How does a small binder grip a surface where greasy side chains lie among charges of both signs? That is the problem posed by this site on a BFN domain-containing protein from Loigolactobacillus, where helices, strands and loops meet. Covering hydrophobic surface generally pays, but a polar group stripped of its water needs a new partner.

The target sequence: MKQIAGTIMLFDDNGEPNFLVTEKADRYHLLLTTQEAHKTPLASILGMLKWQLGVDVTMLRLSELSNVIIRGNDVSLFVFKWGTLTPQQLADNIEKLRQAGYTFERPKKLRGLLAEIDMSGVPHFD

The starting binder, a nanobody: QVQLVESGGGLVQVGGSLRLSCVVSGSVNWDGTIGWYRQAPGKRREMVADIGSTGKERYAGSVKGRFTISRDNAKKTSYLQMNNVKPEDTGVYYCRLISPKIYWGQGTQVTVSS

Computed backbone of the complex, before any changes:
Amino acid sequence: MKQIAGTIMLFDDNGEPNFLVTEKADRYHLLLTTQEAHKTPLASILGMLKWQLGVDVTMLRLSELSNVIIRGNDVSLFVFKWGTLTPQQLADNIEKLRQAGYTFERPKKLRGLLAEIDMSGVPHFD
Amino acid sequence: QVQLVESGGGLVQVGGSLRLSCVVSGSVNWDGTIGWYRQAPGKRREMVADIGSTGKERYAGSVKGRFTISRDNAKKTSYLQMNNVKPEDTGVYYCRLISPKIYWGQGTQVTVSS
């Protein structure tokens, strides 16, 4: 069964990306779901955002898609960012995510989560 | 240019009360999520409370029932009322606004003494 992860980027005023996560048992987690029958991985993660979280997915833009390994499992990782929104549209969407227990955190705070992600199939340039 | 300025920090006795303020100025949508974070020496910055565009509050478990967050939309100001403070509440308190970029204040020191 294919696992699907997702997050949304927002940037601080220094240009550093912050990622949508939730915290449970002192650990950070991405959006997690599985591929639904008769749907693409993208449709499955957008379905979670729309139907479970109430987010207006027409305003999301896909920034990155990677196949990664998390704790030995193959995972499709979707990274979104917001397209053009009014301030009120953005505030409404963020409020729905906040009420569902999500927040935005900088990469420095997410080191444990990021260390569990293996970007297999991506060329390593040293 | 957007500024978040915290004030109201200082020394407070265990069991006492303190009220922090965060004034937001500049060309920014105030209707975003504003919250309070704290950092004790040698520890990571942690969420204390936030309040969204609907006015619904969220609290860290360690402060629930003791702290109250509020916002005054006319003044573009968030308040953190800290009651029954404990030694573990000592730290630098920062406000954060998401709208749509993430903005931070410079912080205000709260010290709880016995």

Every structure and binding outcome here is predicted by computer, and none is measured. Residues are numbered sequentially along each chain, not by an antibody scheme. Each design makes one or more swaps in the incumbent, the best binder so far, and is compared with it. The nanobody's variable loops are called CDR1, CDR2 and CDR3.

## Design 1: Two rings and an amide

The binder swaps are Asn29 to Phe in CDR1, Lys56 to Asn in CDR2 and Pro100 to Phe in CDR3. Asn29 rests on target Pro87 and Pro100 on target Leu90, while Lys56 lies against target Gln99 and makes a backbone hydrogen bond to target Arg98.

Computed binding goes down sharply, and the starting binder remains the incumbent. The variant cannot be placed reliably on the target, so there are no contacts to show which swap is responsible.

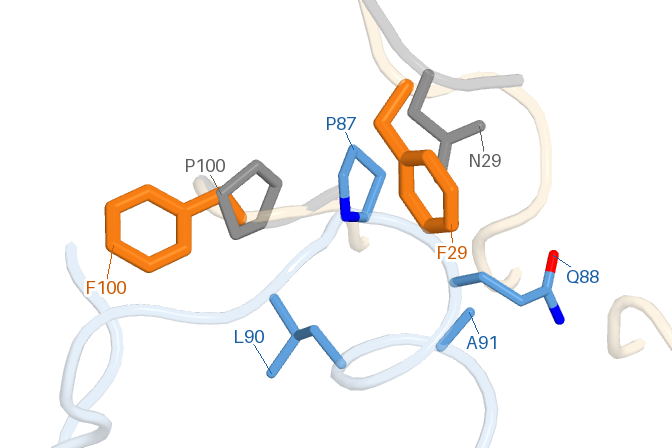
Pro100 to Phe and Asn29 to Phe are overlaid on the incumbent's pose near target Pro87 and Leu90, with old side chains gray, new ones orange and target residues blue. Here and below, any dashes link polar atoms that lie close in one sampled model; the text counts only contacts that most of the models share.

## Design 2: Positions 29, 33 and 56

This design combines Asn29 to Met, Thr33 to Trp and Lys56 to Pro. Thr33, in CDR1, leans on target Arg98, and the other two have the contacts just described.

The result is a large drop in computed binding, with no dependable model of the complex. Tryptophan may crowd the target helix, or proline may strain CDR2, but neither is tested alone.

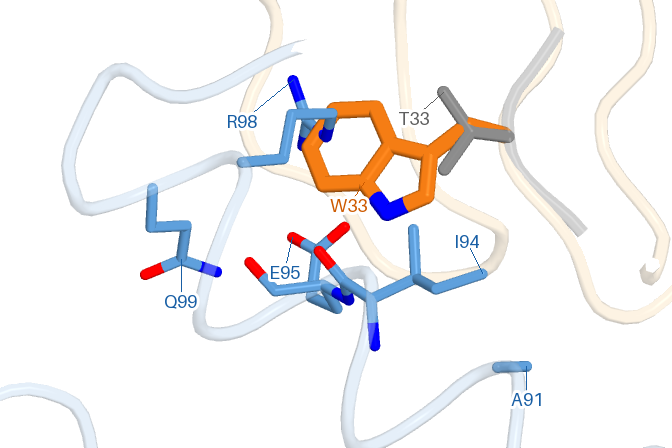
Thr33 to Trp is overlaid on the incumbent's pose beside target Ile94, Glu95 and Arg98.

## Design 3: Fewer charges

Asn29 to Leu comes with Asp50 to Asn and Lys101 to Phe. Asn29 touches target Pro87, Asp50 in CDR2 forms a salt bridge with target Arg98, and Lys101 in CDR3 lies against target Asp13.

Computed binding falls steeply, and the binder's placement is uncertain. Losing the salt bridge is a plausible cause, though either companion swap could contribute.

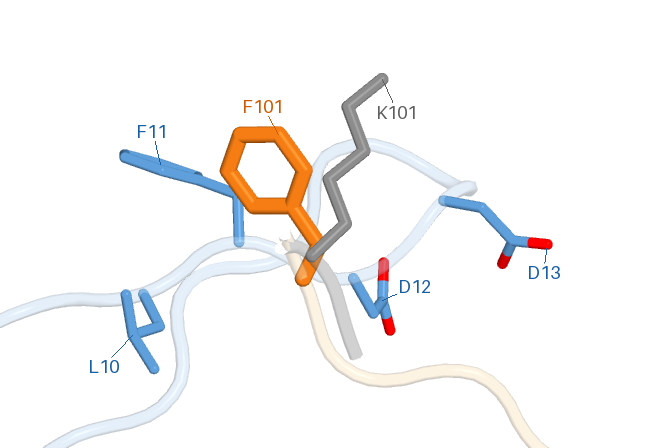
Lys101 to Phe is overlaid on the incumbent's pose near target Phe11, Asp12 and Asp13.

## Design 4: The rim of CDR1

The only swap is Asp31 to Tyr. The aspartate sits at the edge of the interface, grazing target Gln88 and Ala91.

Computed binding goes up, and Tyr31 joins the incumbent. The tyrosine only brushes target Ala91, so contacts do not explain the gain. Removing a negative charge near a helix that bears acidic residues may help.

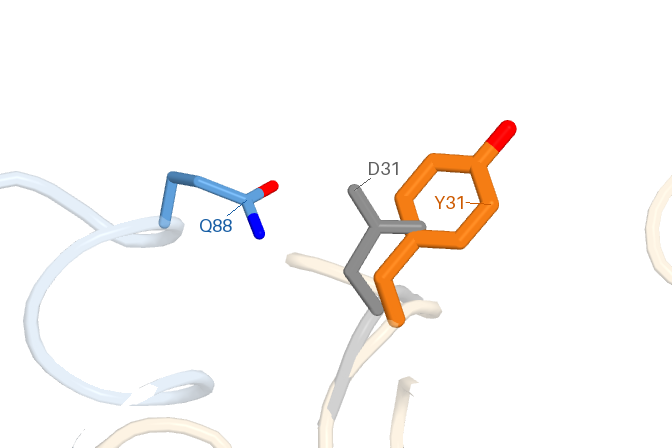
Asp31 to Tyr is shown beside target Gln88.

## Design 5: Moving positive charge

Here the swaps are Thr54 to Arg, Arg96 to Phe and Lys101 to Leu. Thr54 in CDR2 hydrogen-bonds to target Glu95, and Arg96 in CDR3 to target Thr103 and the backbone of target Phe104. Lys101 now only skims target Phe11, Asp12 and Asp13.

Computed binding goes far down. The binder shifts, with Arg54 forming a salt bridge to target Asp92, Leu101 meeting target Arg106 and Phe96 finding no lasting partner. The new contacts apparently cannot replace those lost, including hydrogen bonds that a phenyl ring cannot make.

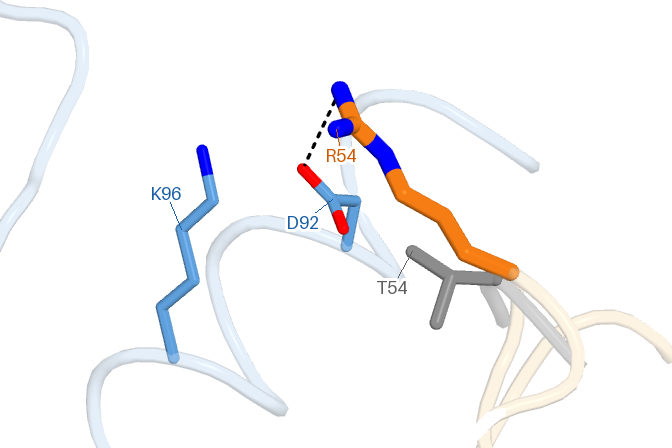
Thr54 to Arg appears near target Asp92 and Lys96, with the earlier binder overlaid on the variant's pose.

## Design 6: Position 96 alone

Arg96 to Gln puts a shorter, neutral, still polar side chain in place of the one bonded to target Thr103 and Phe104.

This one swap sends computed binding down sharply. Gln96 holds no steady contact with the target, although binder Ile102 gains one with target Phe104. Arginine's reach and hydrogen-bond donors probably suit this strand.

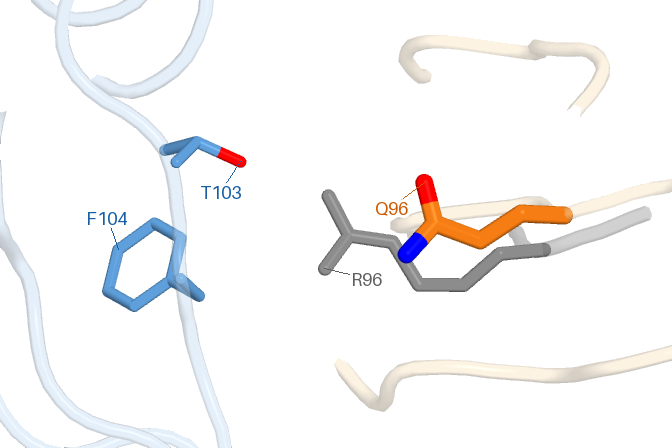
Arg96 to Gln is shown with target Thr103 and Phe104.

## Design 7: A hydroxyl in CDR2

Ile51 to Thr makes a binder residue smaller and more polar. The isoleucine has only a glancing contact with target Arg98.

Computed binding holds about level, and the incumbent stays. Thr51 is just as marginal, which suggests that this side chain contributes little to the interface.

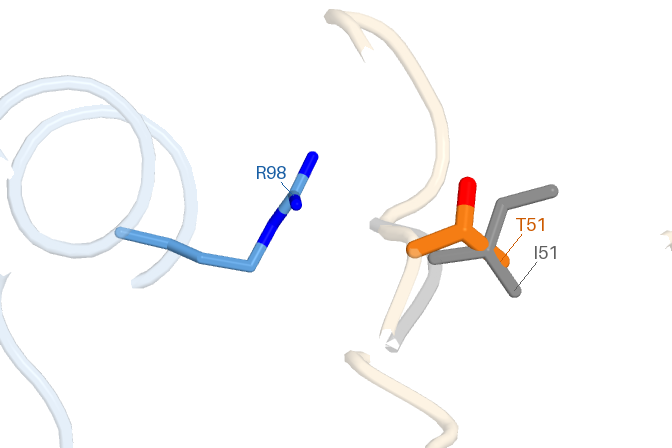
Ile51 to Thr is shown near target Arg98.

## Design 8: Acid to amide

Asp50 to Asn now appears alone. It keeps roughly the shape of the side chain paired with target Arg98 but removes its charge.

Computed binding plunges, and no trustworthy pose emerges. Since the shape hardly changes, the salt bridge is probably what matters. This swap could also be enough to account for design 3.

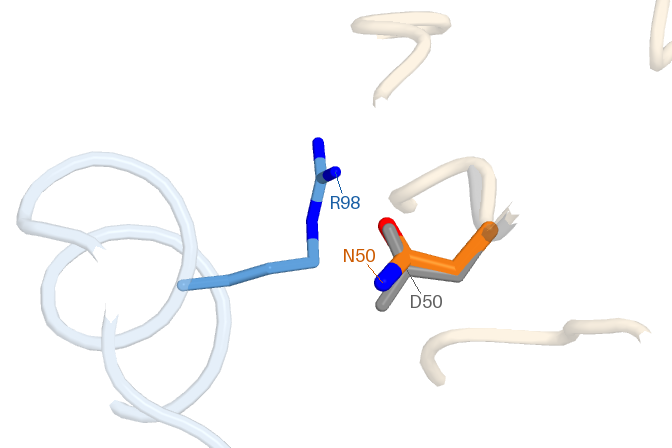
Asp50 to Asn is overlaid on the incumbent's pose beside target Arg98.

## Design 9: Reversing a charge

The swap is Arg58 to Glu, in CDR2. Binder Arg58 lies against target Arg98, two positive charges close together, and hydrogen-bonds to the target backbone at Arg98 and Tyr102.

Computed binding goes down by a wide margin. Despite its complementary charge, Glu58 scarcely reaches target Arg98. The arginine's packing and hydrogen bonding likely outweigh the repulsion, and a shorter carboxylate cannot donate to backbone carbonyls.

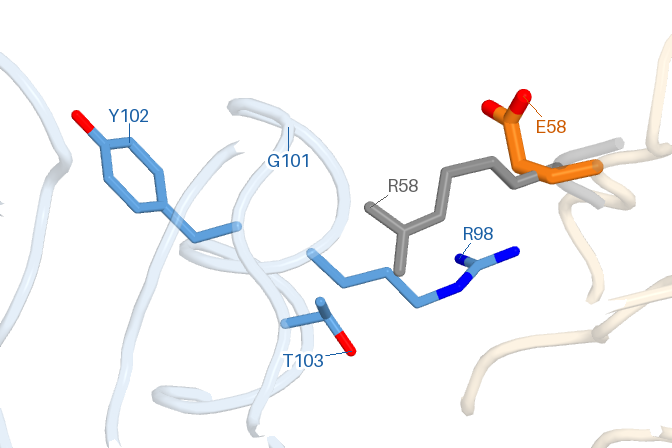
Arg58 to Glu is shown with target Arg98, Gly101, Tyr102 and Thr103.

## Design 10: The CDR3 proline

Pro100 to Leu replaces the compact ring resting on target Leu90 with a longer, branched side chain.

Computed binding rises, and Leu100 is carried forward. It touches both Pro87 and Leu90 on the target, while binder Ile98 settles against target Ile94. Fuller coverage of the helix's hydrophobic face is the likely reason. Elsewhere, binder Arg45 no longer sits close to the like charge of target Arg106, and binder Arg58 loses its bond to target Tyr102, so that particular bond seems dispensable.

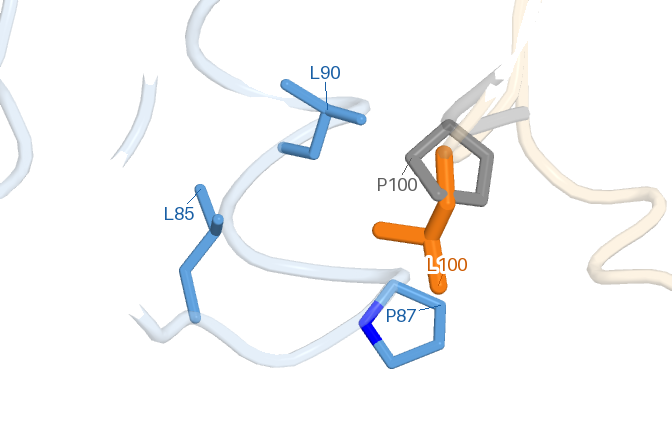
Pro100 to Leu is shown with target Leu85, Pro87 and Leu90.

## Design 11: Positions 53, 101 and 102

This design makes three swaps: Ser53 to His, Lys101 to Tyr and Ile102 to Met. Ser53 in CDR2 grazes target Ala91 and Glu95, and Lys101 rests on target Asp12. Ile102 nestles among target Leu10, Asp12, Asn18 and Phe104, pairing backbone to backbone with target Phe11 and Asp13.

Computed binding goes down. His53 presses on target Ala91 and Glu95 and hydrogen-bonds to target Asp92, and Tyr101 adds contact with target Phe11. Met102 keeps the backbone pairing but loses target Phe104. Binder Arg96 also lets go of target Thr103, and binder Ile98 of target Ile94. These losses may outweigh the additions.

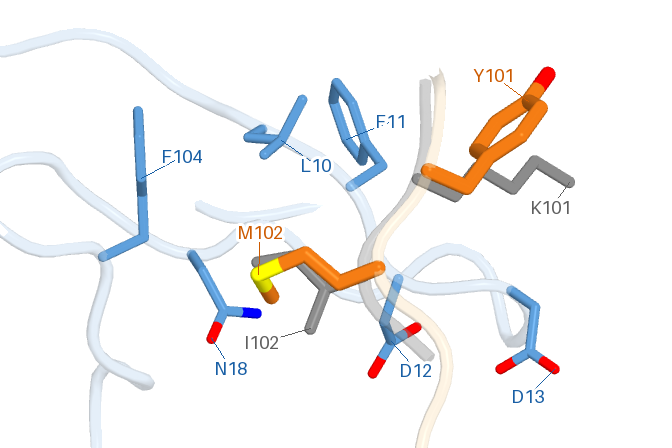
Ile102 to Met and Lys101 to Tyr are shown among target Leu10, Phe11, Asp12 and Phe104.

## Design 12: Reshaping side chains

Asp50 to Glu accompanies Leu100 to Ile and Ile102 to Tyr. The outgoing residues supply, respectively, the salt bridge to target Arg98, the packing on target Pro87 and Leu90, and the fit around target Leu10.

Computed binding drops a long way, and the binder adopts a different pose. Glu50 keeps the bridge but sits near the like charge of target Glu95. Ile100 takes over target Leu10, Asp12 and Asn18, leaving Tyr102 with only faint contacts. Tyrosine may be too bulky for the old niche, though no swap is isolated.

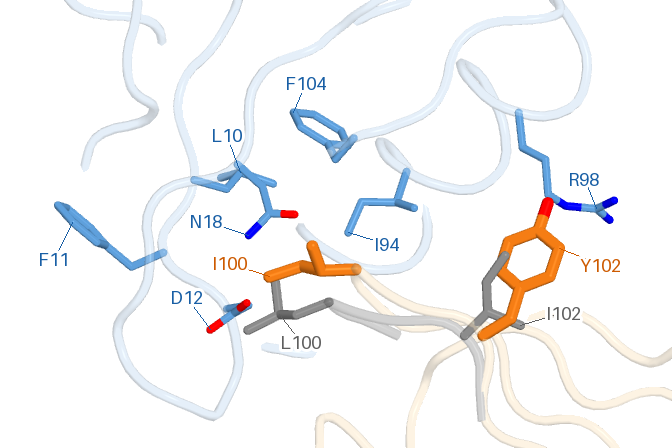
Leu100 to Ile and Ile102 to Tyr appear with target Leu10, Asp12, Asn18 and Arg98, with the earlier binder overlaid on the variant's pose.

## Design 13: The aliphatic residues of CDR3

The swaps are Ile98 to Ser, Leu100 to Gly and Ile102 to Phe. Binder Ile98 and Leu100 cover Ile94, Pro87 and Leu90 of the target helix, while Ile102 sits by target Leu10 and Phe104.

A steep fall in computed binding follows, with no reliable pose. Stripping two hydrophobic side chains while enlarging another plausibly spoils the loop's fit.

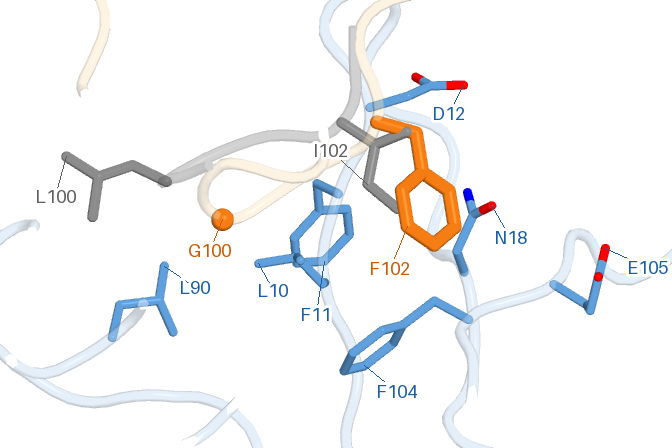
Leu100 to Gly and Ile102 to Phe are overlaid on the incumbent's pose near target Leu10, Leu90 and Phe104.

## Design 14: Positions 29, 31 and 101

Asn29 to Ser joins Tyr31 to Ile and Lys101 to Tyr. Asn29 touches target Pro87, Tyr31 skims target Gln88 and Ala91, and Lys101 lies on target Asp12.

Computed binding goes up, and all three swaps enter the incumbent. Ser29 stays on target Pro87, Ile31 sits against target Gln88, and Tyr101 spans target Phe11 and Asp12. Binder Arg58 regains its bond to target Tyr102, and binder Arg45 again nears target Arg106. Added packing may explain the gain, but no single swap can claim it, and Tyr101 also features in design 11.

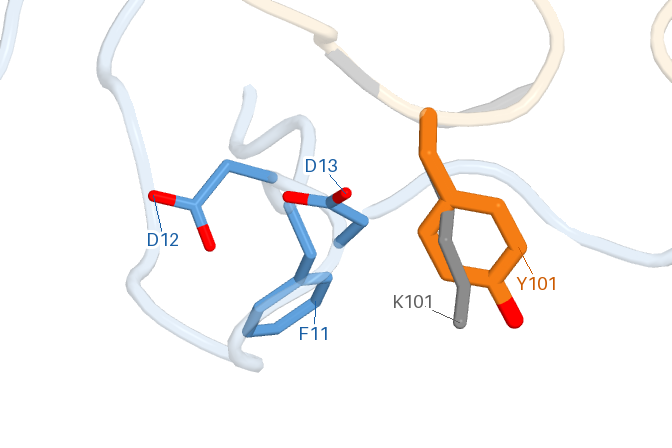
Lys101 to Tyr is shown with target Phe11, Asp12 and Asp13.

## Design 15: Small side chains along the helix

The swaps are Gly32 to Ala in CDR1, with Thr54 to Ser and Glu57 to Thr in CDR2. Gly32 lightly touches target Ala91, Thr54 bonds to target Glu95, and Glu57 brushes target Arg98.

Computed binding declines. Ala32 meets target Ala91 and Ile94, Ser54 adds a hydrogen bond to target Gln99, and binder Trp30 comes onto the helix. However, binder Ser29 and Leu100 lose target Pro87, and Arg96 loses its bond to target Thr103. As in design 11, new contacts seem to displace more valuable ones.

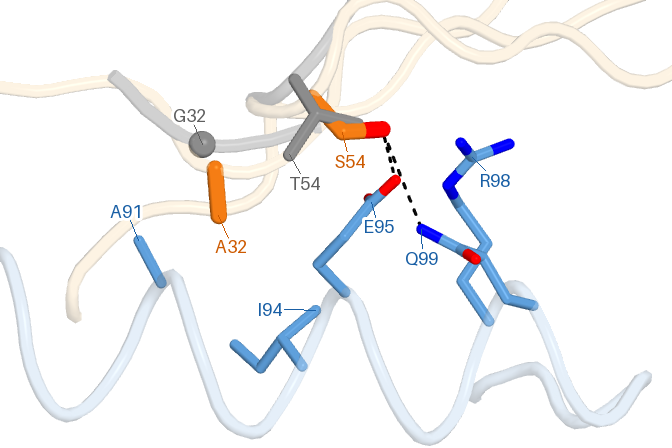
Thr54 to Ser and Gly32 to Ala are shown along target Ala91, Ile94, Glu95 and Gln99.

## Design 16: A CDR2 glycine

Gly52 to Asp adds a charged side chain where the binder only just reaches target Glu95 and Arg98.

Computed binding goes down heavily, leaving the pose unresolved. There may be no room for the side chain, or target Glu95 may repel it.

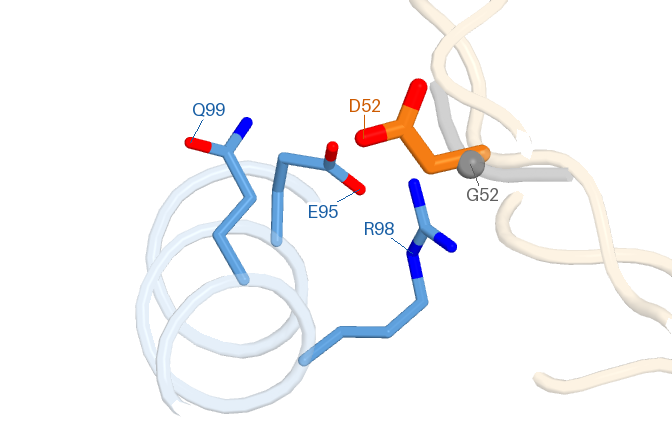
Gly52 to Asp is overlaid on the incumbent's pose near target Glu95, Arg98 and Gln99.

## Design 17: One swap in each loop

This design combines Ile31 to Arg, Thr54 to Val and Arg96 to Asn. Ile31 rests on target Gln88, Thr54 bonds to target Glu95, and Arg96 bonds to target Thr103 and Phe104.

Computed binding ends far below the incumbent's. Arg31 and Val54 keep their neighbors, but valine cannot make threonine's hydrogen bond. Asn96 has no stable partner, and binder Arg58 loses its bond to target Tyr102. Given design 6, removing Arg96 is probably a major cause.

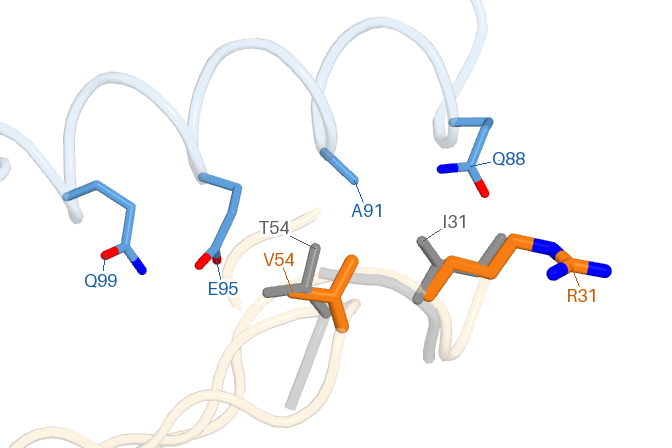
Ile31 to Arg and Thr54 to Val are shown with target Gln88, Ala91, Glu95 and Gln99.

## What this target wants

The best overall is design 14, with computed binding far above that of the starting nanobody. Its net swaps are Asn29 to Ser, Asp31 to Ile, Pro100 to Leu and Lys101 to Tyr.

Its sequence: QVQLVESGGGLVQVGGSLRLSCVVSGSVSWIGTIGWYRQAPGKRREMVADIGSTGKERYAGSVKGRFTISRDNAKKTSYLQMNNVKPEDTGVYYCRLISLYIYWGQGTQVTVSS

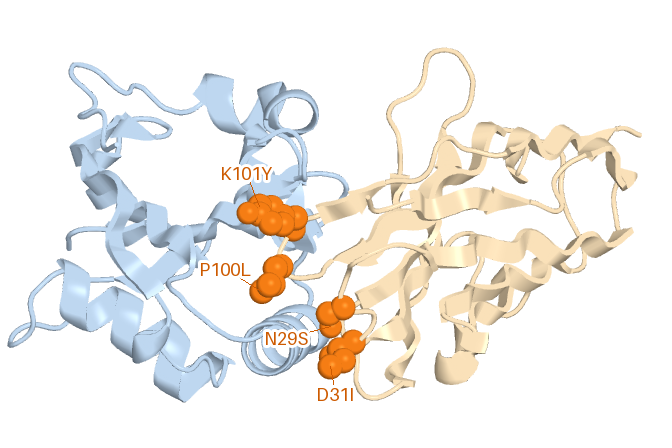
The whole final complex shows the target in pale blue and the binder in pale orange, with side chains that differ from the start as orange spheres.

The predictions favor keeping the binder's polar anchors: Asp50 to pair with target Arg98, Arg58 to lie against that arginine and bond to its backbone, and Arg96 to reach target Thr103 and Phe104. A lone swap at each sharply lowers computed binding. Binder Thr54 on target Glu95 and framework Arg44 on target Glu23 add polar contacts, though neither is tested alone.

Around these anchors, the predictions favor aliphatic packing from CDR3. The evidence is clearest for Leu100 on target Pro87 and Leu90. Ile98 on target Ile94 and Ile102 by target Leu10, with its backbone paired to the target's, also look worth keeping. The rim is more permissive, accepting Ser29, Ile31 and Tyr101 together.

The predictions argue against neutralizing binder Asp50, replacing Arg58 or Arg96 with shorter side chains, or putting an acid at Gly52. They also give little reason to chase a new contact if it pulls established ones apart.